Reviewing a minibinder against the flagellar chaperone FliS

This site on FliS, a flagellar secretion chaperone from Gammaproteobacteria, posed a problem of mixed chemistry. A binder had to cover aliphatic side chains and flat, glycine-bearing stretches of helix while accommodating both basic and acidic neighbors.

Target sequence: MSTSVIVNTHTETTTHHNPETITPYQVITLLLDGALERIDQAINHLSDGDIDEAAILVQKAVGIVGGLRESLNLSEGGEIADNLDALYEYIMSRLESISDDEPLIILAEVKNLLQEVYNGWDGISTSIK

Starting binder, 63 residues: VPPLTPRERRIDAFADLFYEARRRRLGPEEFRRRAEELFEDGDDPAEAEAFREFFAAYLERRR

A model of the two together, with the target as the first chain:
């Protein structure tokens, strides 16, 4: 048992690491993270043979990506927004065809694409790295 | 089954709303009513306000 570990868990420096405000960019990253988490869970469920649970999670991911697509400001975003719109539609189409093809291959493809989108948004909001 | 956290519930409701809208077109009144559930404060009023601001332009374009 170590007393120094207990002290570290009670140090309060405090409200600084817990901002209460969330910007619209952070809503986007929350939704992207939520989609990625559901894709990861679907992969795990398929590996365990839980096909029905995986299908539910895939449908949730389609919904999240669909909402992200609908929120794009195409008139102000130019080529970047156009590229994201096409990418989100591709992702949803791939997920919706998952029962017709190799589900783990599709989920890995979608995970990689969404991860790249997430990294782009996170880099904008966390420019210190 | 333990209940979802307020954030998880909001993301889950977001997913359901747009998945259903993709499968069949929701009328603007039904969409708006369901989207208002995403704006509930729950335990995080700042998150609720951020979602409201995020969807403000989208909802106005649907008028």
């Amino acid at each position: 048992m170590s007393t120094s570990v207990i002290v570290n868990t009670h140090t309060e420096t405090t409200t600084h690491h817990n901002p209460e405000t969330i910007t619209p960019y952070q809503v986007i990253t929350l939704l992207l993270d939520g989609a990625l988490e559901r894709i990861d869970q679907a992969i795990n469920h398929l590996s365990d043979g839980d096909i029905d649970e995986a299908a539910i999670l895939v449908q949730k991911a389609v919904g999240i990506v669909g909402g992200l697509r609908e929120s794009l400001n195409l008139s102000e975003g130019g080529e970047i927004a156009d590229n994201l719109d096409a990418l989100y539609e591709y992702i949803m189409s791939r997920l919706e065809s998952i029962s017709d093809d190799e589900p783990l291959i599709i989920l890995a493809e979608v995970k990689n694409l969404l991860q790249e989108v997430y990294n782009g948004w996170d880099g904008i909001s966390t420019s210190i790295k | 089954v333990p209940p979802l956290t307020p954030r998880e519930r909001r993301i889950d409701a977001f997913a359901d709303l747009f998945y259903e809208a993709r499968r069949r077109r929701l009328g603007p009144e039904e969409f708006r009513r369901r989207a208002e559930e995403l704006f509930e404060d729950g335990d995080d009023p700042a998150e609720a306000e951020a979602f409201r601001e995020f969807f403000a332009a989208y909802l106005e374009r649907r008028r």

All structures and binding changes here were computed predictions, not observations. The starting binder engaged FliS through helices 1 and 3. Each design was made from, and compared with, the best so far, called the working design. Changes always refer to binder residues.

Design 1. E40->A + F51->W altered a loop residue without steady target contact and a helix 3 ring resting on target V27 and L31. The predicted outcome was essentially no change in engagement. W51 met the same partners, suggesting room for either ring. Neither change was kept.

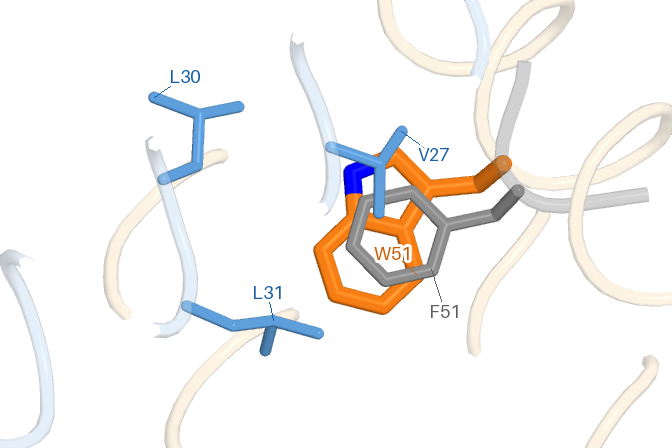
F51->W, with the old side chain gray, the new one orange, and target V27, L30 and L31 blue. The close-ups each come from a single predicted structure, whose polar contacts are dashed; some don't hold up in repeat predictions, and the text doesn't count them.

Design 2. In Y19->W + E47->D + R61->Q, Y19 had lain against target Q59 and V62, E47 against L30, and R61 had grazed E70 and L72. This sequence was predicted to bind more loosely. W19 retained its partners, D47 moved to target I22, and Q61 made no steady contact. Binder R62 lost its salt bridge to target E70 and binder F14 lost packing, either of which may have mattered.

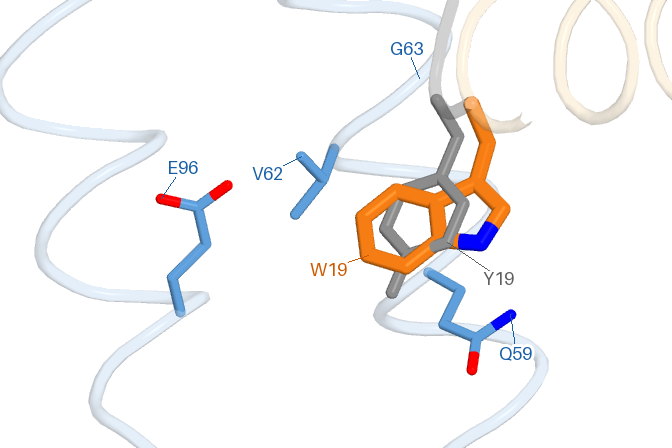
Y19->W beside target Q59, V62, G63 and E96.

Design 3. A15->I enlarged a helix 1 residue that sat against target K60 and I64. In the model, this was a setback. I15 met target G63 and I64, the pose shifted, and binder F14 left target L31, I64 and G67. The branched side chain probably needed more room than the original pose allowed.

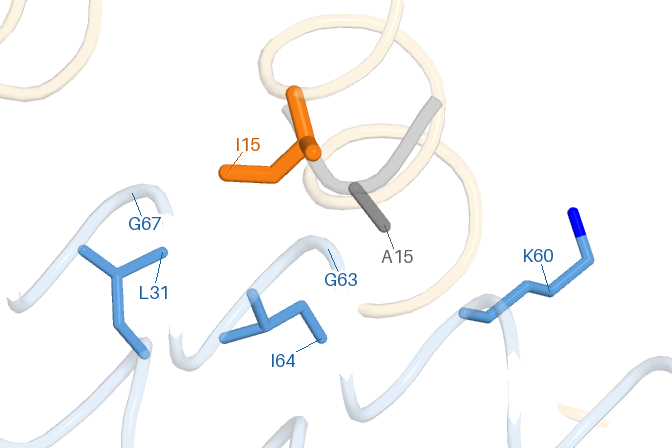
A15->I beside target K60, G63 and I64.

Design 4. F54->L replaced a helix 3 ring contacting target V27 and S71. The modelled interaction kept about the same strength. L54 only brushed those residues, but binder R61 gained a salt bridge and hydrogen bond to target E70, perhaps compensating. The change was not kept.

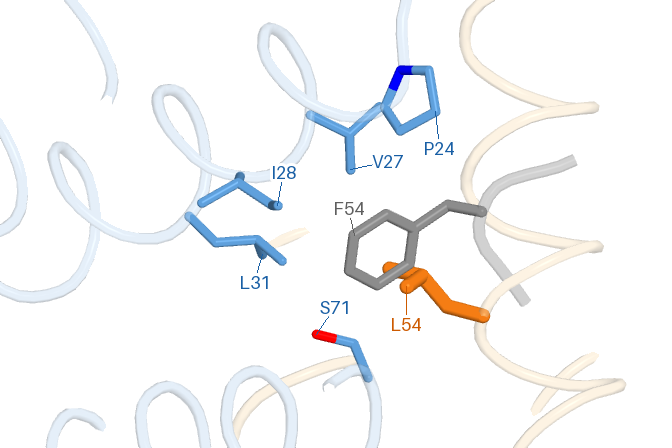
F54->L beside target V27, I28, L31 and S71.

Design 5. I11->V + R25->G shortened a helix 1 residue lying over target G34 and a loop residue with no steady partner. The variant was predicted to be a weaker binder. V11 skimmed target G34, R38 and I64, while binder F14 lost its packing. Either lost contact or a more flexible loop could have been responsible.

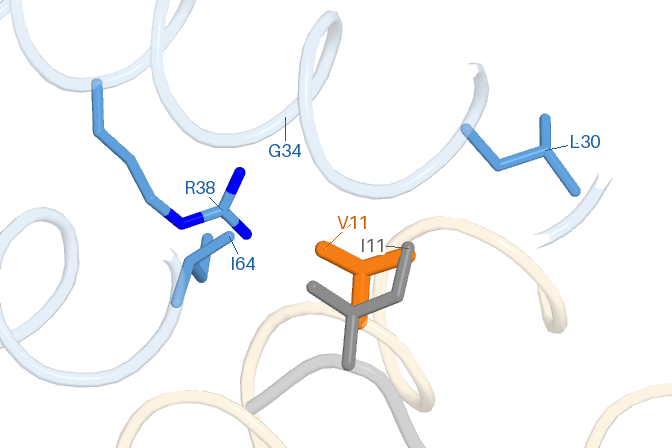
I11->V beside target L30, G34, R38 and I64.

Design 6. L38->I changed a helix 2 residue that made no lasting contact with FliS. The computed effect was favorable for binding, and this became the working design. I38 also stayed off the target, and binder D12 lost its salt bridge to target K60, so the contacts did not explain the gain.

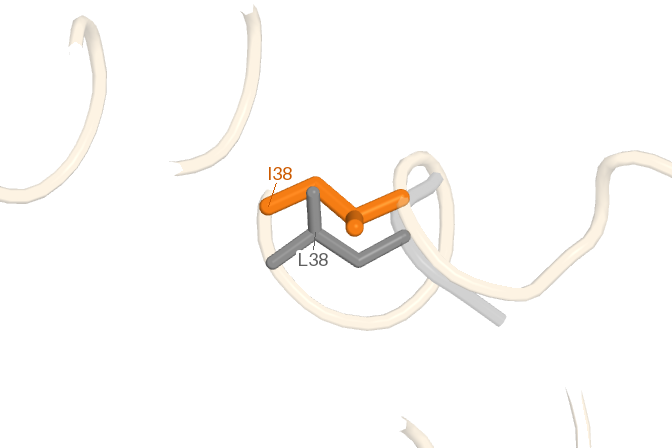
L38->I, with the old binder laid onto the new pose and no target residue close enough to draw.

Design 7. A15->Y + F18->L changed helix 1 where A15 met target K60 and I64 and F18 covered G63, G66, G67 and E70. The predicted outcome was a loss of engagement. The pose shifted, with Y15 reaching target L30, L31, G34, R38 and I64 and hydrogen-bonding to the L30 backbone, while L18 made only glancing contacts. The added bulk probably displaced the helix.

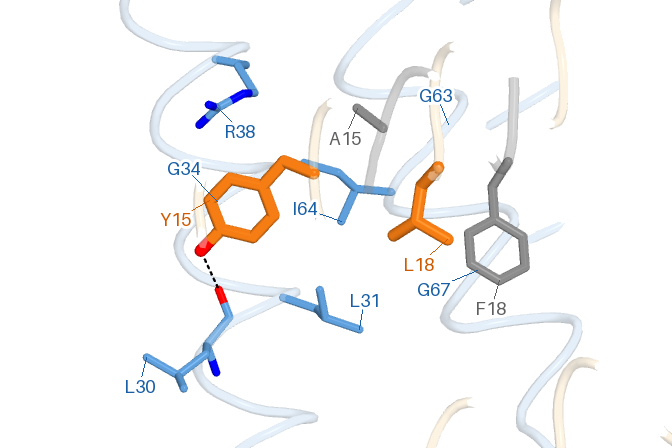
A15->Y + F18->L beside target L30, L31, G34, I64 and G67.

Design 8. R7->L + F18->L replaced a helix 1 arginine lying on target L30 and the ring over target G63, G66, G67 and E70. This sequence was expected to bind more loosely. L7 still met L30, but L18 held only G63 and G67, and binder I11 and F14 lost packing. A flat ring may cover backbone exposed by glycines better than leucine does, though that change was not isolated.

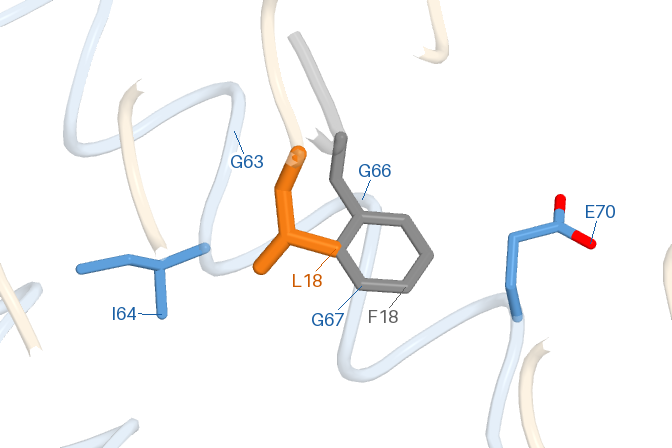
F18->L beside target G63, G66, G67 and E70.

Design 9. A13->R + A48->V + F51->W altered residues in helices 1 and 3 without steady target contact, plus the ring on target V27 and L31. The prediction was an improvement, and all three were carried forward. R13 and V48 remained out of contact, and W51 kept its partners. Binder D12 regained target K60, F18 reached L31 and Y19 reached G63, although binder I11 and F14 lost some packing. The combination may have seated helix 1 better.

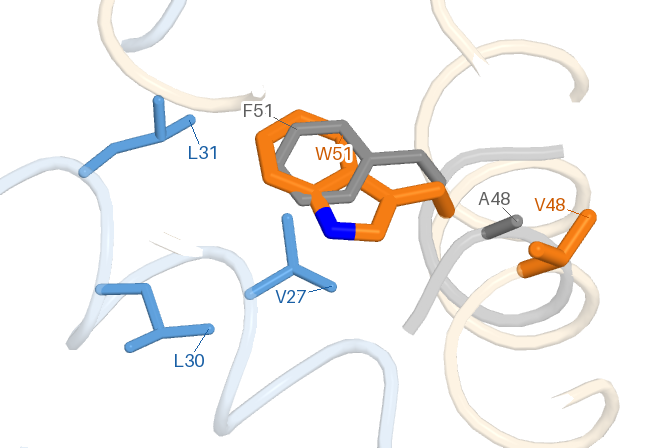
F51->W + A48->V with target V27, L30 and L31.

Design 10. In A15->Y + F18->N + E47->W, A15 had touched target K60 and I64, F18 had covered L31, G63 and G67, and E47 had met I22. The modelled interaction lost a great deal of strength. The binder could not be placed reliably, so no new contacts could be read. Crowding at position 15 and a polar amide in place of the ring were plausible causes.

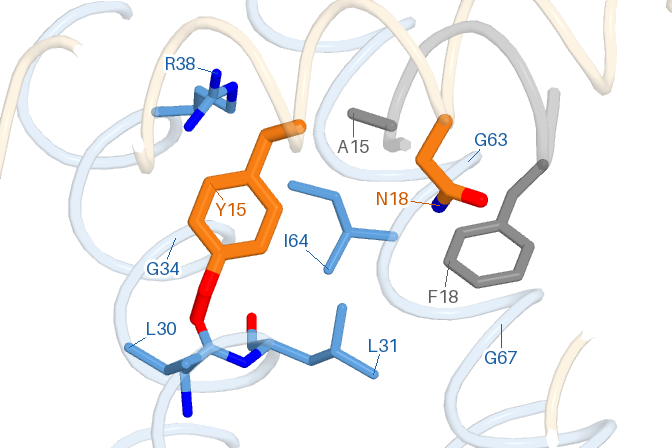
A15->Y + F18->N with target L31, G63, I64 and G67.

Design 11. A50->P + E53->V + F54->Y changed helix 3 where A50 met target I22 and T23, E53 met P24, and F54 met V27, I28, L31 and S71. The variant was a weaker binder in the model. Y54 kept that packing and added hydrogen bonds to target S71 and the G67 backbone, but P50 retained only I22, which V53 merely grazed. Proline, lacking a backbone NH, may have disturbed the helix.

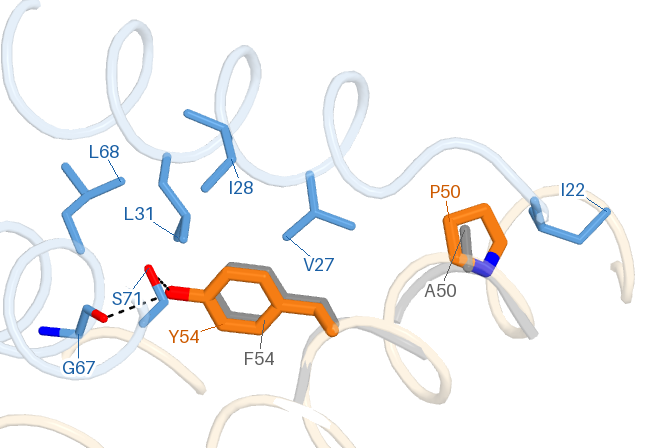
F54->Y + A50->P with target I22, V27, G67 and S71, the old binder laid onto the new pose.

Design 12. V1->S + I11->V changed the N-terminal residue, which had no steady partner, and an isoleucine now resting on target L30. The computed effect favored binding, and this became the working design. S1 stayed free, and V11 lightly touched target L30, L31, G34, R38 and I64. These contacts offered no clear explanation.

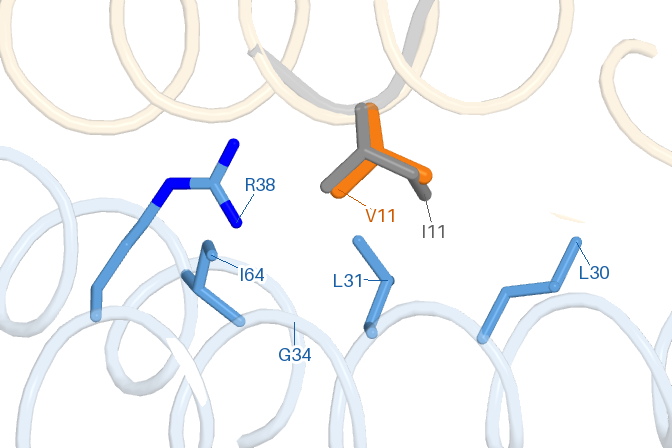
I11->V beside target L30, L31, G34, R38 and I64.

Design 13. E40->A + D41->P removed two loop acids, neither in steady contact with FliS. Predicted engagement was about unchanged. The replacements also stayed clear, suggesting that these charges mattered little here. Neither change was kept.

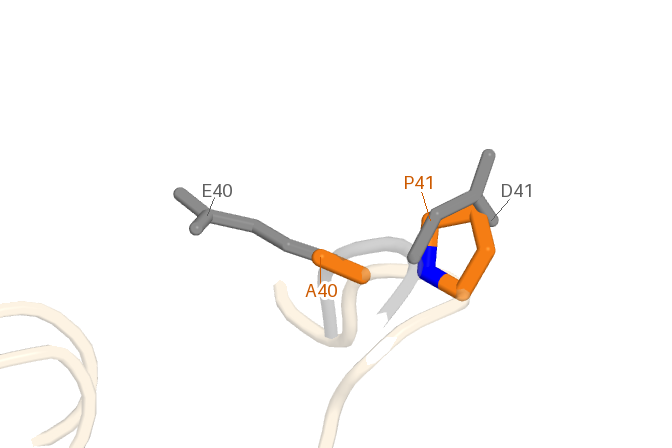
E40->A + D41->P, with no target residue close enough to draw.

Design 14. In W51->F + E53->V + F54->Y, W51 had contacted target V27 and L31, E53 had met P24, and F54 had met V27, I28, L31 and S71. This sequence was predicted to bind about as tightly and was not adopted. F51 lay on target V27 and L30, V53 held P24, and Y54 again hydrogen-bonded to G67 and S71. This pointed toward proline as the liability in design 11, although the backgrounds differed.

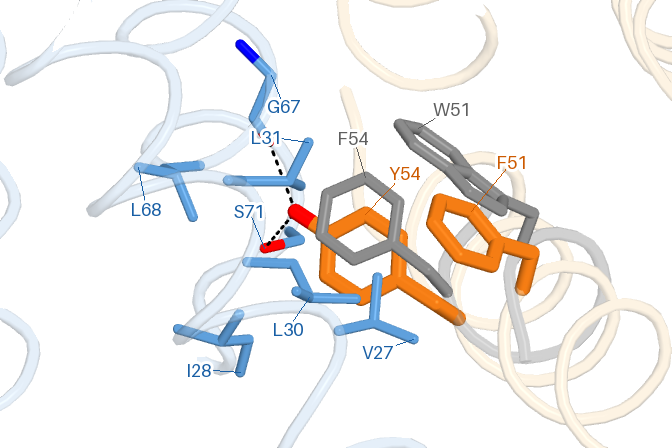
F54->Y + W51->F beside target V27, L30, L31, G67 and S71.

Design 15. R10->T + D16->T + E40->A replaced two residues without steady partners and D16, the helix 1 acid paired with target K60. The model indicated a large setback. T10 and A40 stayed out of contact, T16 scarcely reached K60, and binder Y19 left target V62 and G63. The lost salt bridge may have contributed.

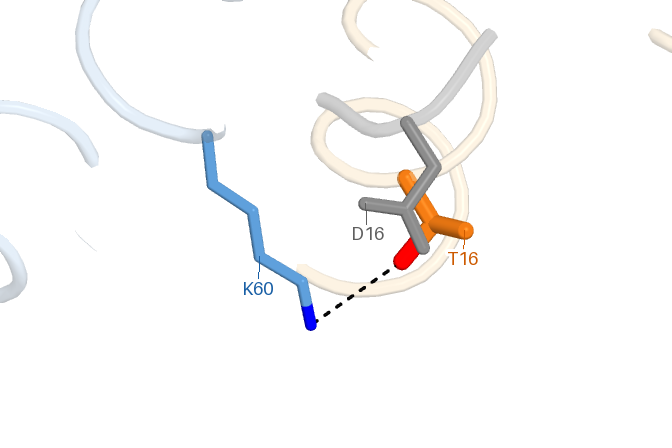
D16->T beside target K60.

Design 16. V11->I + F55->L changed the valine skimming target L30 and its neighbors, and a helix 3 residue off the interface. The predicted interaction held roughly its strength. I11 settled on target L30 and L55 stayed clear, suggesting that position 11 accepted either branched residue. The working design stood.

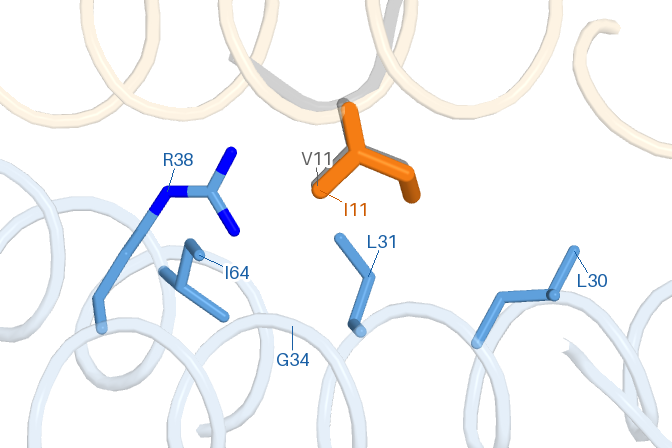
V11->I beside target L30, L31, G34, R38 and I64.

Design 17. D16->T + G42->V replaced the acid paired with target K60 and a loop glycine without steady contact. The variant was computed to be a weaker binder. T16 only brushed K60, V42 found no partner, and binder F18 left target L31. Lost charge pairing and loop strain were both possible causes.

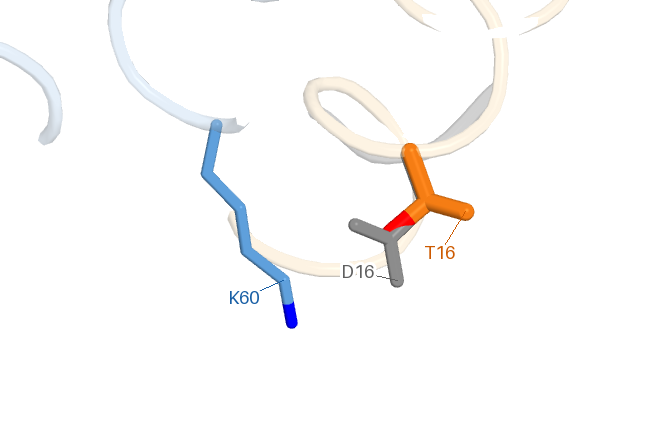
D16->T with target K60.

Design 18. D16->T + E40->A + G42->V changed the same partner of target K60 and two loop residues off the interface. The predicted effect on binding was strongly unfavorable. The salt bridge again disappeared, and neither loop residue engaged FliS. The contacts did not explain why the loss exceeded that of design 17.

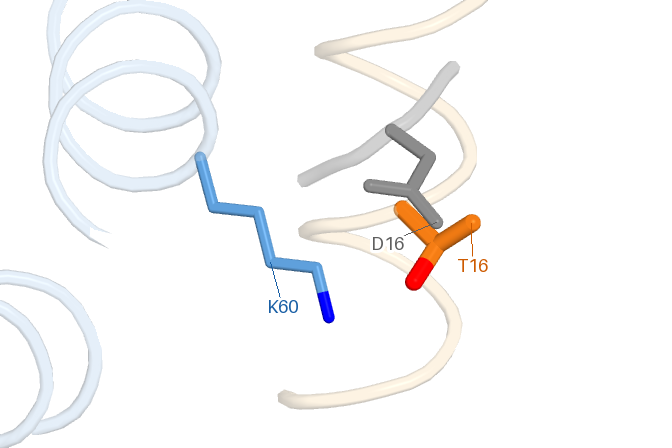
D16->T near target K60.

Design 19. G42->V changed only the loop glycine, which had no steady target contact. The predicted outcome was a large loss of engagement. V42 also stayed off the target, so the cause may have been internal, since glycine permits backbone angles that valine resists. The losses in designs 17 and 18 therefore could not be assigned to D16->T.

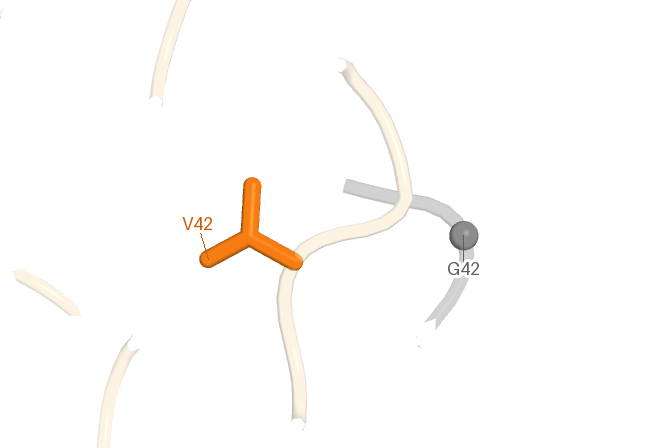
G42->V, with the old binder laid onto the new pose and no target residue close enough to draw.

The best overall was design 12, carrying V1->S + I11->V + A13->R + L38->I + A48->V + F51->W. It was predicted to bind far better than the start, with a confidently modelled interface.

Final binder: SPPLTPRERRVDRFADLFYEARRRRLGPEEFRRRAEEIFEDGDDPAEVEAWREFFAAYLERRR

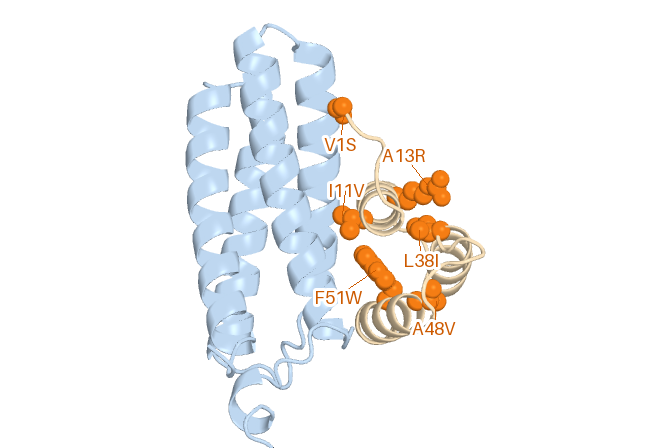
The final complex, with FliS pale blue, the binder pale orange and the side chains that differ from the start as orange spheres.

On binder helix 1, the predictions favored a small A15 against target K60 and I64, a flat F18 over target L31, G63 and G67, and Y19 along target Q59, V62 and G63. Complementary charges bordered these, with binder D12 pairing with target R38 and K60, D16 with target K60, and R22 with target E96, though no pair was tested alone. On helix 3, binder W51 and F54 covered the hydrophobic patch around target V27 and L31, where other large, mostly nonpolar side chains were tolerated, and binder R61 hydrogen-bonded to the target backbone at E70 and L72.

The predictions disfavored bulk at binder position 15 and valine in place of G42. Less certainly, they disfavored removing the F18 ring or the D16 charge, or putting proline into helix 3. Every predicted gain included a change off the interface, so the residues supporting the helices deserved attention alongside those touching FliS.